Target, the DNA-binding transcriptional regulator IlvY from Enterobacterales: MDIRDLKLFLHLAESCHFTKTAQAMHVSPSTLSRQIQRLEEQLGHPLFLRDNRQVTLTDAGEQLKRYAQHTLLQYKQLKHTLNQNSPSLSGELRLFCSVTAAYSHLPPILDRFRAENPLVEIKLTTGDAADAVDKVISDEADLGIAGKPEKLPENICFEKIGEIPLVLIAPALPGNVRHLATQEKTGLAQYSLYHS

Starting minibinder: GFEMFQNLPGELFKVRANGKLYFVKAYPTEHRGIRYLSYYLYDPEEDELDMYNAELDDPYDMDNLSDEEKILILKEDLIERGYKNVEVFR

In silico complex, binder last:
């Protein structure tokens, strides 16, 4: 069982469409079927229910899906670490940004960050600057970018972003400081915890 | 907003997945010898913008990606990320 086997399996498990998966993986339908059958034989368990019209995972299939997702991510992380001489950031970053900041200041900051951290998935939402603190407090976002709010809640940290009139808004937690420091290599300003 | 998405760089594509319609802006990038098709995925219903990098396989010519190749790359990457019933088109 190798990386290619996991990619083939995962594509089929997520698409739930045999022919579309074969096309996406650049193989014939007969080749895809043979590769999946070989994988099932190697594991000693069927991974899909045998239905003429449906591609449905077994319990073993669901377990392999989670394993494949984790393993493929670790493999990508290894490749990037070997090319960078340092650990690569990965995972999801939920970012809330005011509409004004998103149009004026955010694109260059994100371009630099994404170029240096290609394994990070950024989930951006925009809205009123007044909502940024509430989005972070409610855990609807990991970070906010907006103009500095008038009220400074106890559980929220703020940091000026370079020479621009925007602040980075984050939860005031010990793990948060470590997380933000890791992201500062993207050109974001030095982050510090703030308690009012 | 949709206006912010319209001003993003890249070629426009549409995606049907998870019973929804998304909009995509995609462009080639490279970082430390690794090649990507970078893209924004915009959900107009939720007003959400996701940013992904699809790592390119060795057989793709980054300088001369066809529309068909870009469509296939986007589809494969979205499937790997857990999107279901993915169709990519112009």
């Amino acid at each position: 069982m190798d990386i290619r086997d996991l990619k083939l399996f995962l594509h089929l498990a997520e698409s739930c469409h045999f022919t579309k998966t074969a096309q996406a993986m650049h193989v014939s339908p007969s080749t895809l079927s043979r590769q999946i059958q070989r994988l099932e034989e190697q594991l000693g368990h069927p991974l899909f229910l045998r239905d003429n019209r449906q591609v449905t995972l077994t319990d073993a299939g669901e377990q392999l899906k989670r394993y494949a997702q984790h393993t493929l991510l670790q493999y990508k992380q290894l490749k990037h670490t070997l090319n960078q001489n340092s650990p690569s950031l990965s995972g999801e970053l939920r970012l809330f940004c005011s509409v004004t900041a998103a149009y004026s200041h955010l694109p260059p900051i994100l371009d630099r960050f994404r170029a240096e951290n290609p394994l990070v998935e950024i989930k951006l939402t925009t809205g009123d600057a007044a909502d940024a603190v509430d989005k972070v407090i409610s855990d609807e976002a990991d970070l906010g970018i907006a103009g500095k709010p008038e009220k400074l809640p106890e559980n929220i940290c703020f940091e000026k972003i370079g020479e621009i009139p925007l602040v980075l808004i984050a939860p005031a937690l010990p793990g948060n400081v470590r997380h933000l420091a890791t992201q500062e290599k993207t050109g974001l300003a030095q982050y510090s915890l703030y308690h009012s | 907003g949709f206006e912010m998405f319209q001003n993003l760089p890249g070629e426009l594509f549409k995606v049907r997945a998870n019973g929804k319609l998304y909009f995509v802006k995609a462009y080639p990038t490279e970082h430390r010898g690794i090649r990507y098709l970078s893209y924004y995925l915009y959900d107009p219903e939720e007003d959400e913008l996701d940013m992904y990098n699809a790592e390119l396989d060795d057989p793709y010519d980054m300088d001369n990606l066809s529309d068909e190749e870009k469509i296939l790359i986007l589809k494969e990457d979205l499937i790997e990320r857990g999107y279901k019933n993915v169709e990519v088109f112009r």

All structures and binding effects below are computational predictions, with no experimental measurements involved.

## Variant 1: L72E and K84E

L72E, in the binder's second helix, and K84E, in a loop, were together predicted to strengthen binding. L72 had packed against target A24 and H26, whereas E72 only grazed A24. K84 had sat near the like charge of target K65, while E84 formed a salt bridge with it and packed on target E14. Turning repulsion into attraction plausibly helped, although neither mutation was tested alone. This variant became the current lead.

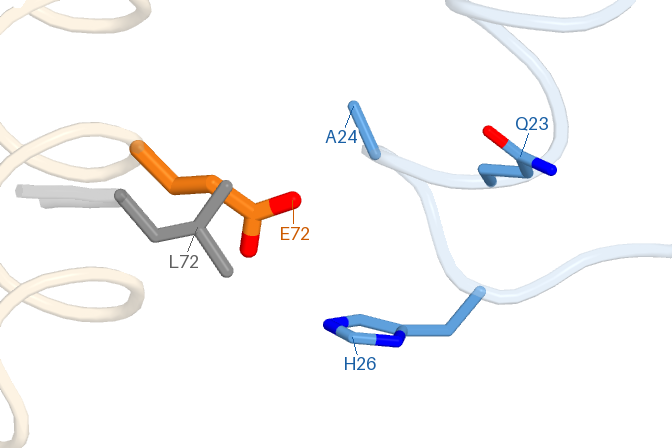
L72E beside target Q23, A24 and H26, with the old side chain gray, the new one orange and target residues blue. Here and below, any dashes link polar atoms that lie close in one sampled model; the text goes by what most predictions agree on, which may be fewer bonds.

## Variant 2: N53Q and E72W

Predicted affinity fell sharply with N53Q in strand 4 and E72W in helix 2. N53 had packed on target P118 and hydrogen-bonded to its backbone, while E72 had made little contact. The variant could not be placed reliably on the target, so either larger side chain may have been responsible.

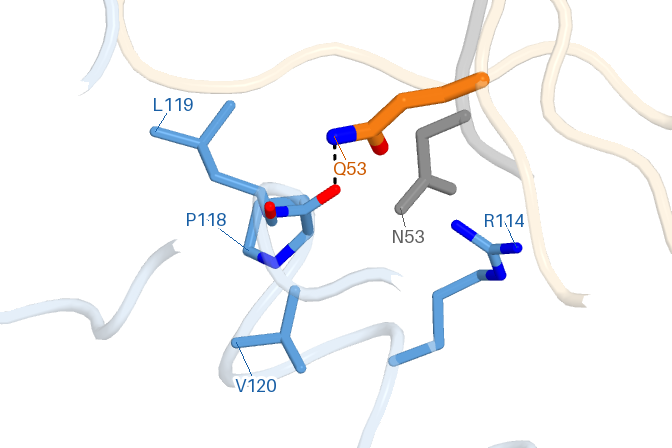
N53Q with target R114, P118, L119 and V120.

## Variant 3: G1E and Y83L

G1E at the N-terminus and Y83L in a loop underperformed in silico. G1 had only brushed target Y103 and T126, and Y83 target E14 and K123. No dependable binding pose emerged, and those faint contacts did not explain why.

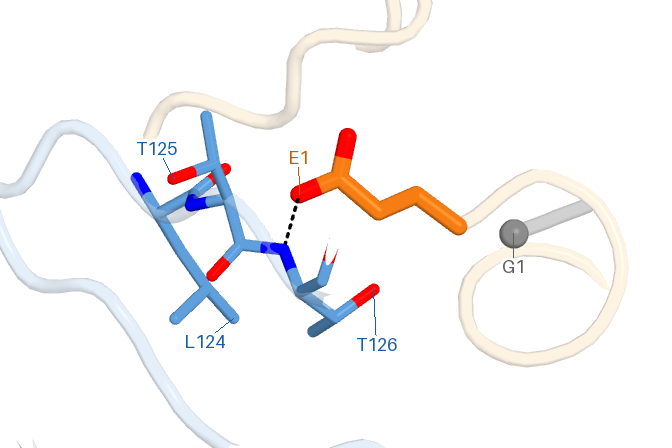
G1E near target L124, T125 and T126.

## Variant 4: E80D and E84L

E80D in helix 2, combined with E84L in the following loop, was predicted to diminish binding. The two glutamates had formed salt bridges with target K76 and K65, respectively. Aspartate has a shorter reach and leucine has no charge, so both pairings may have suffered, but the modelled complex was too uncertain to tell.

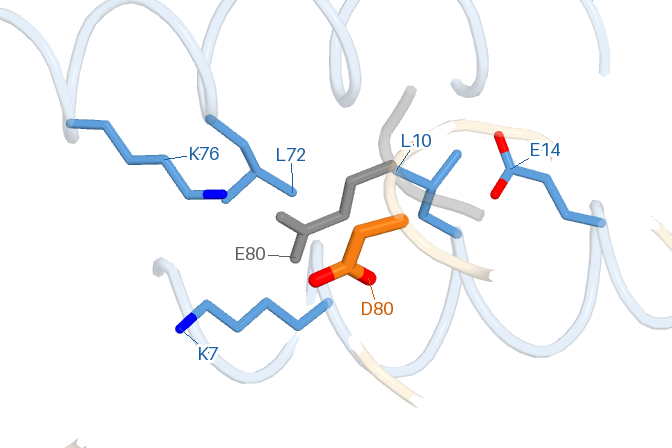
E80D among target K7, L10, E14, L72 and K76.

## Variant 5: M51F

M51F, in strand 4, was far inferior by the score. M51 had packed among target L110, R114, I122 and L124, with its backbone hydrogen-bonded to that of I122. Phenylalanine gave no trustworthy pose, perhaps because a rigid ring could not fit where flexible methionine did.

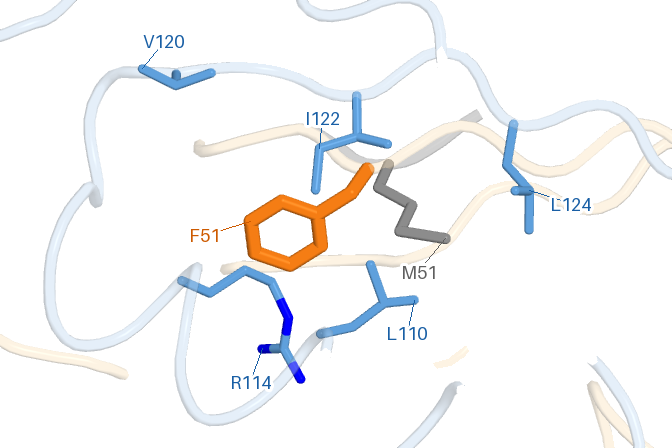
M51F amid target L110, R114, V120, I122 and L124.

## Variant 6: E55R

The strand 4 mutation E55R was predicted to weaken binding greatly. E55 had formed a salt bridge with target K79. The variant's placement was unresolved, but arginine would probably have brought two positive charges together.

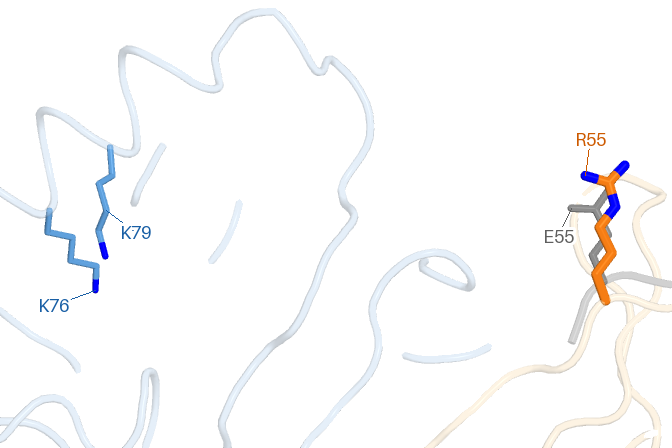
E55R with target K76 and K79.

## Variant 7: R32E

With the loop mutation R32E, predicted affinity dropped steeply. R32 had packed against target Q84, and glutamate left the binder without a reliable pose. The charge reversal may have mattered, though no salt bridge had been present to account for it.

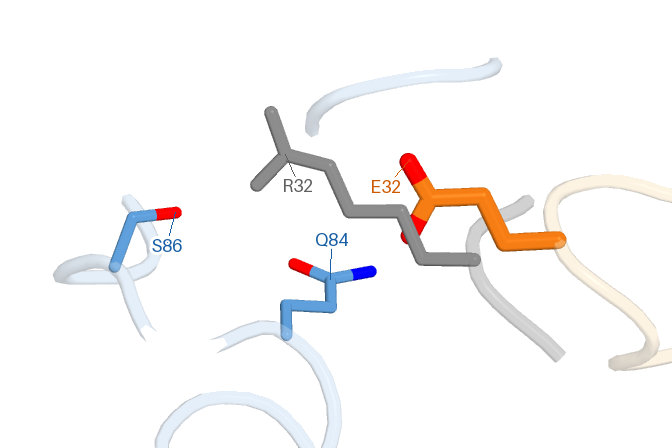
R32E near target Q84 and S86.

## Variant 8: Y27H and D50P

Y27H in strand 2 and D50P in strand 4 together underperformed in silico. H27 lost the tyrosine's hydrogen bond to target R114, although binder S38 gained one. D50 had packed on target K123 and formed a salt bridge with it, whereas P50 only skimmed I122 and K123. Proline lacks a backbone NH and may have distorted the strand, but its effect was not isolated.

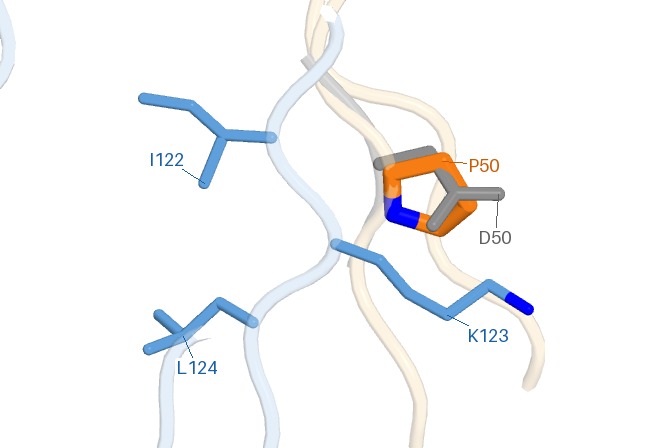
D50P alongside target I122, K123 and L124.

## Variant 9: S38G and E84L

Pairing S38G in strand 3 with the loop mutation E84L was predicted to weaken binding. Serine and glycine alike made only marginal contact with target R114. L84 lost the salt bridge to target K65 and most of the contact with target E14. Both variants containing E84L thus fared worse, suggesting that the charge was useful, though each carried a second mutation.

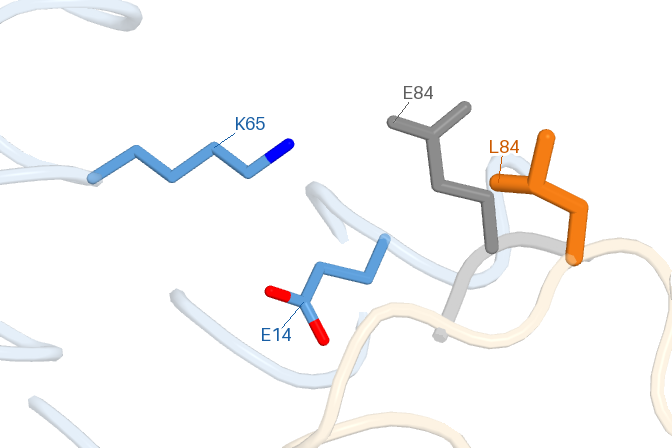
E84L with target E14 and K65.

## Variant 10: D50Y

D50Y, in strand 4, was predicted to boost binding. Tyrosine gave up the aspartate's salt bridge to target K123 but still packed against that lysine, and binder E48 took over the charge pairing. Binder Y40 and Y52 lost hydrogen bonds to target R114 and K123, respectively. Unlike proline, tyrosine suits a strand, and its ring may have offered a broader surface to the lysine's aliphatic chain. D50Y joined the current lead.

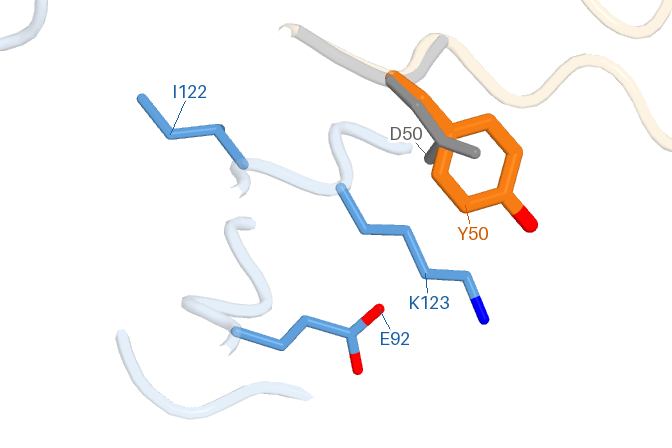
D50Y beside target E92, I122 and K123.

## Variant 11: M51Q

M51Q, also in strand 4, underperformed badly in silico. Glutamine kept the backbone hydrogen bond to target I122 and the packing on R114 and I122, but lost contact with L110 and L124. Binder H31 also came away from target A115 and E116. Taken with M51F, this suggested that the site needed a side chain both hydrophobic and flexible.

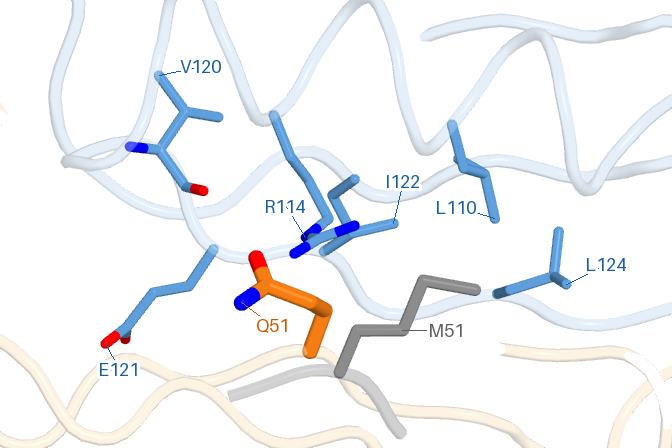
M51Q among target L110, R114, V120, E121, I122 and L124.

## Variant 12: E3L

E3L, in helix 1, left predicted affinity essentially unchanged. E3 had only lightly touched target Y103 in the current lead, and leucine found no lasting contact, so this side chain appeared to contribute little. The mutation was not kept.

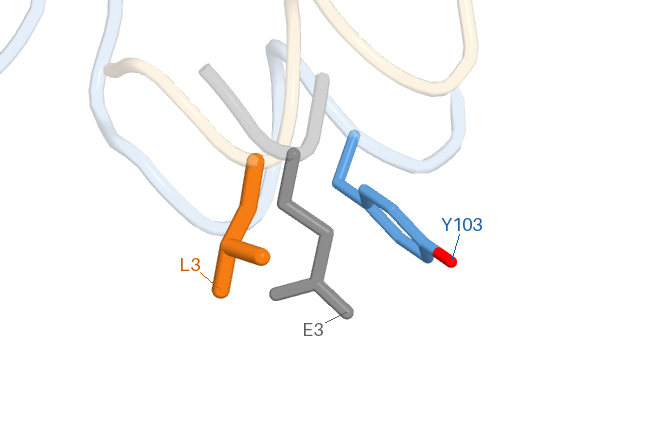
E3L near target Y103.

## Variant 13: N85R

The loop mutation N85R was about equal by the score. The backbone hydrogen bonds from binder N85 and V86 to target E14 disappeared, and arginine formed no stable contact of its own. New packing of binder E76 on target H11 may have compensated. The current lead kept N85.

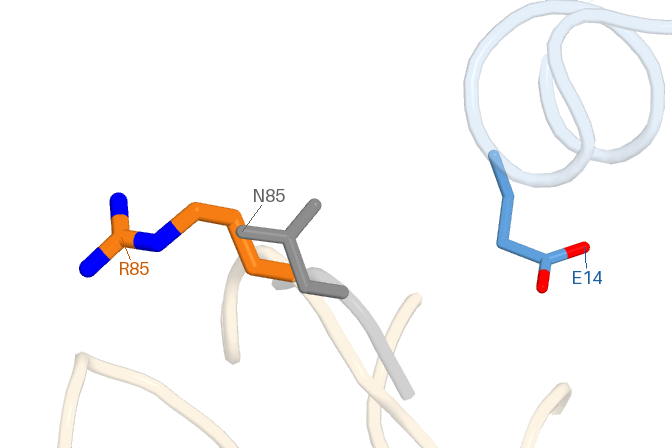
N85R near target E14.

## Variant 14: N53V

Predicted affinity fell markedly with N53V in strand 4. Valine could not reproduce the asparagine's hydrogen bond to the backbone of target P118, and only grazed P118 and R114. Binder Y36 also lost its packing on P118. Along with the less conclusive N53Q variant, this pointed to a need for a polar group at the right reach.

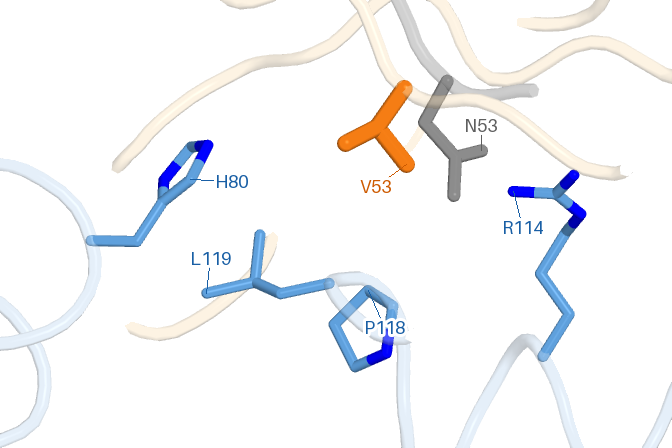
N53V with target H80, R114, P118 and L119.

## Variant 15: E72M

E72M, in helix 2, made no clear difference in silico. Methionine packed on target A24, which glutamate had hardly reached, so hydrophobic contact there seemed to be worth little. The current lead retained E72.

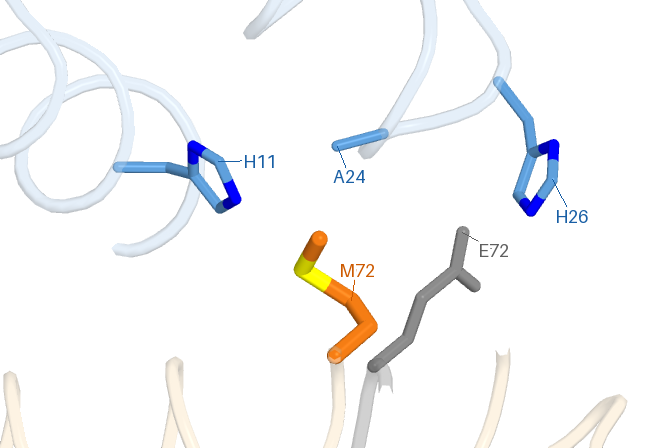
E72M beside target H11, A24 and H26.

## Variant 16: I34F

I34F, in strand 3, outperformed the current lead in silico. Isoleucine had packed on target H80 and N83, and phenylalanine kept both contacts while extending to K79. Binder R32 also gained a backbone hydrogen bond to target N83, though binder H31 lost its packing on target E116. The larger ring probably covered this face of the target helix more fully. I34F was carried forward.

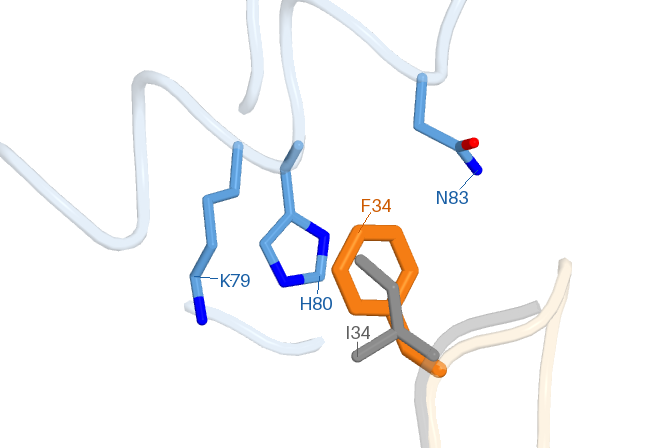
I34F against target K79, H80 and N83.

## Variant 17: R32V

R32V, in the loop before strand 3, was inferior by the score. Valine preserved the backbone hydrogen bond to target N83 and added packing on target Q84, so the contacts did not explain the decline. As with R32E, arginine may have mattered through its overall charge or the shape of the loop.

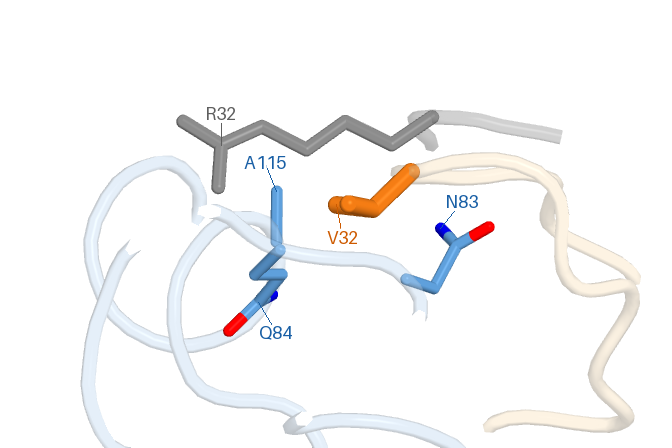
R32V with target N83, Q84 and A115.

## Variant 18: R81M

R81M, in helix 2, was predicted to diminish binding substantially. R81 had formed a salt bridge with target E121, whereas methionine made no persistent contact. Hydrogen bonds elsewhere shifted too, including the loss of the one from binder Y27 to target R114. The charge pair may have helped hold the wider interface in position.

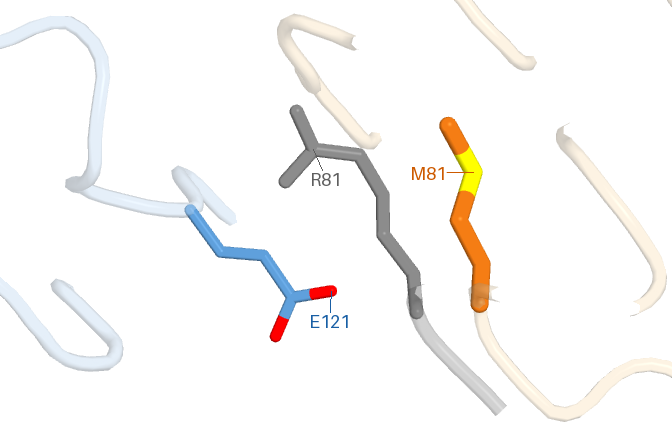
R81M near target E121.

## Final design

The best design was variant 16, carrying I34F, D50Y, L72E and K84E. It was far superior to the starting design by the score, and its interface was modelled with confidence.

Final sequence: GFEMFQNLPGELFKVRANGKLYFVKAYPTEHRGFRYLSYYLYDPEEDELYMYNAELDDPYDMDNLSDEEKIEILKEDLIERGYENVEVFR

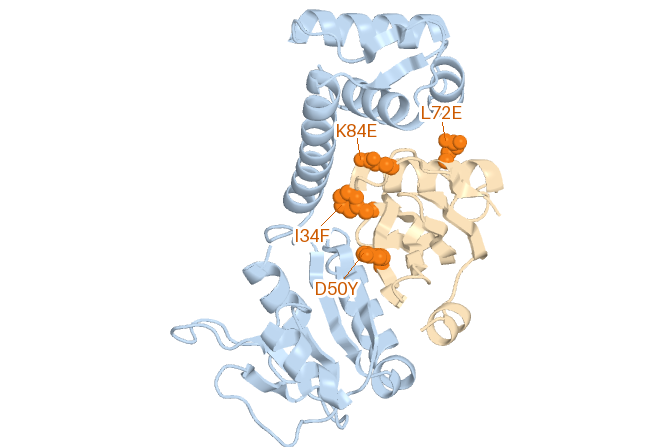
The final complex, with the target pale blue, the binder pale orange and side chains that differ from the start as orange spheres.

## What the predictions favored

The modelled interface centered on binder strand 4, where L49 and M51 paired backbones with target L124 and I122. The predictions favored a flexible hydrophobic side chain at binder position 51, against target L110 and L124, and asparagine at 53 to reach the backbone of target P118. Aromatic rings were favored at binder position 50, against target K123, and at 34, against target K79, H80 and N83.

Around this core, the predictions favored complementary charges, especially binder E55 with target K79 and binder R81 with target E121. Binder E80 and E84 paired with target K76 and K65, though the evidence for them came only from double mutations. Arginine was preferred at binder position 32 for unclear reasons, while positions 3, 72 and 85 each tolerated a substitution.

The changes to avoid, by these predictions, were a rigid ring or polar amide at binder position 51, loss of the hydrogen bond at 53, positive charges facing target lysines, removal of the charge at 81 and, more tentatively, proline in the pairing strand.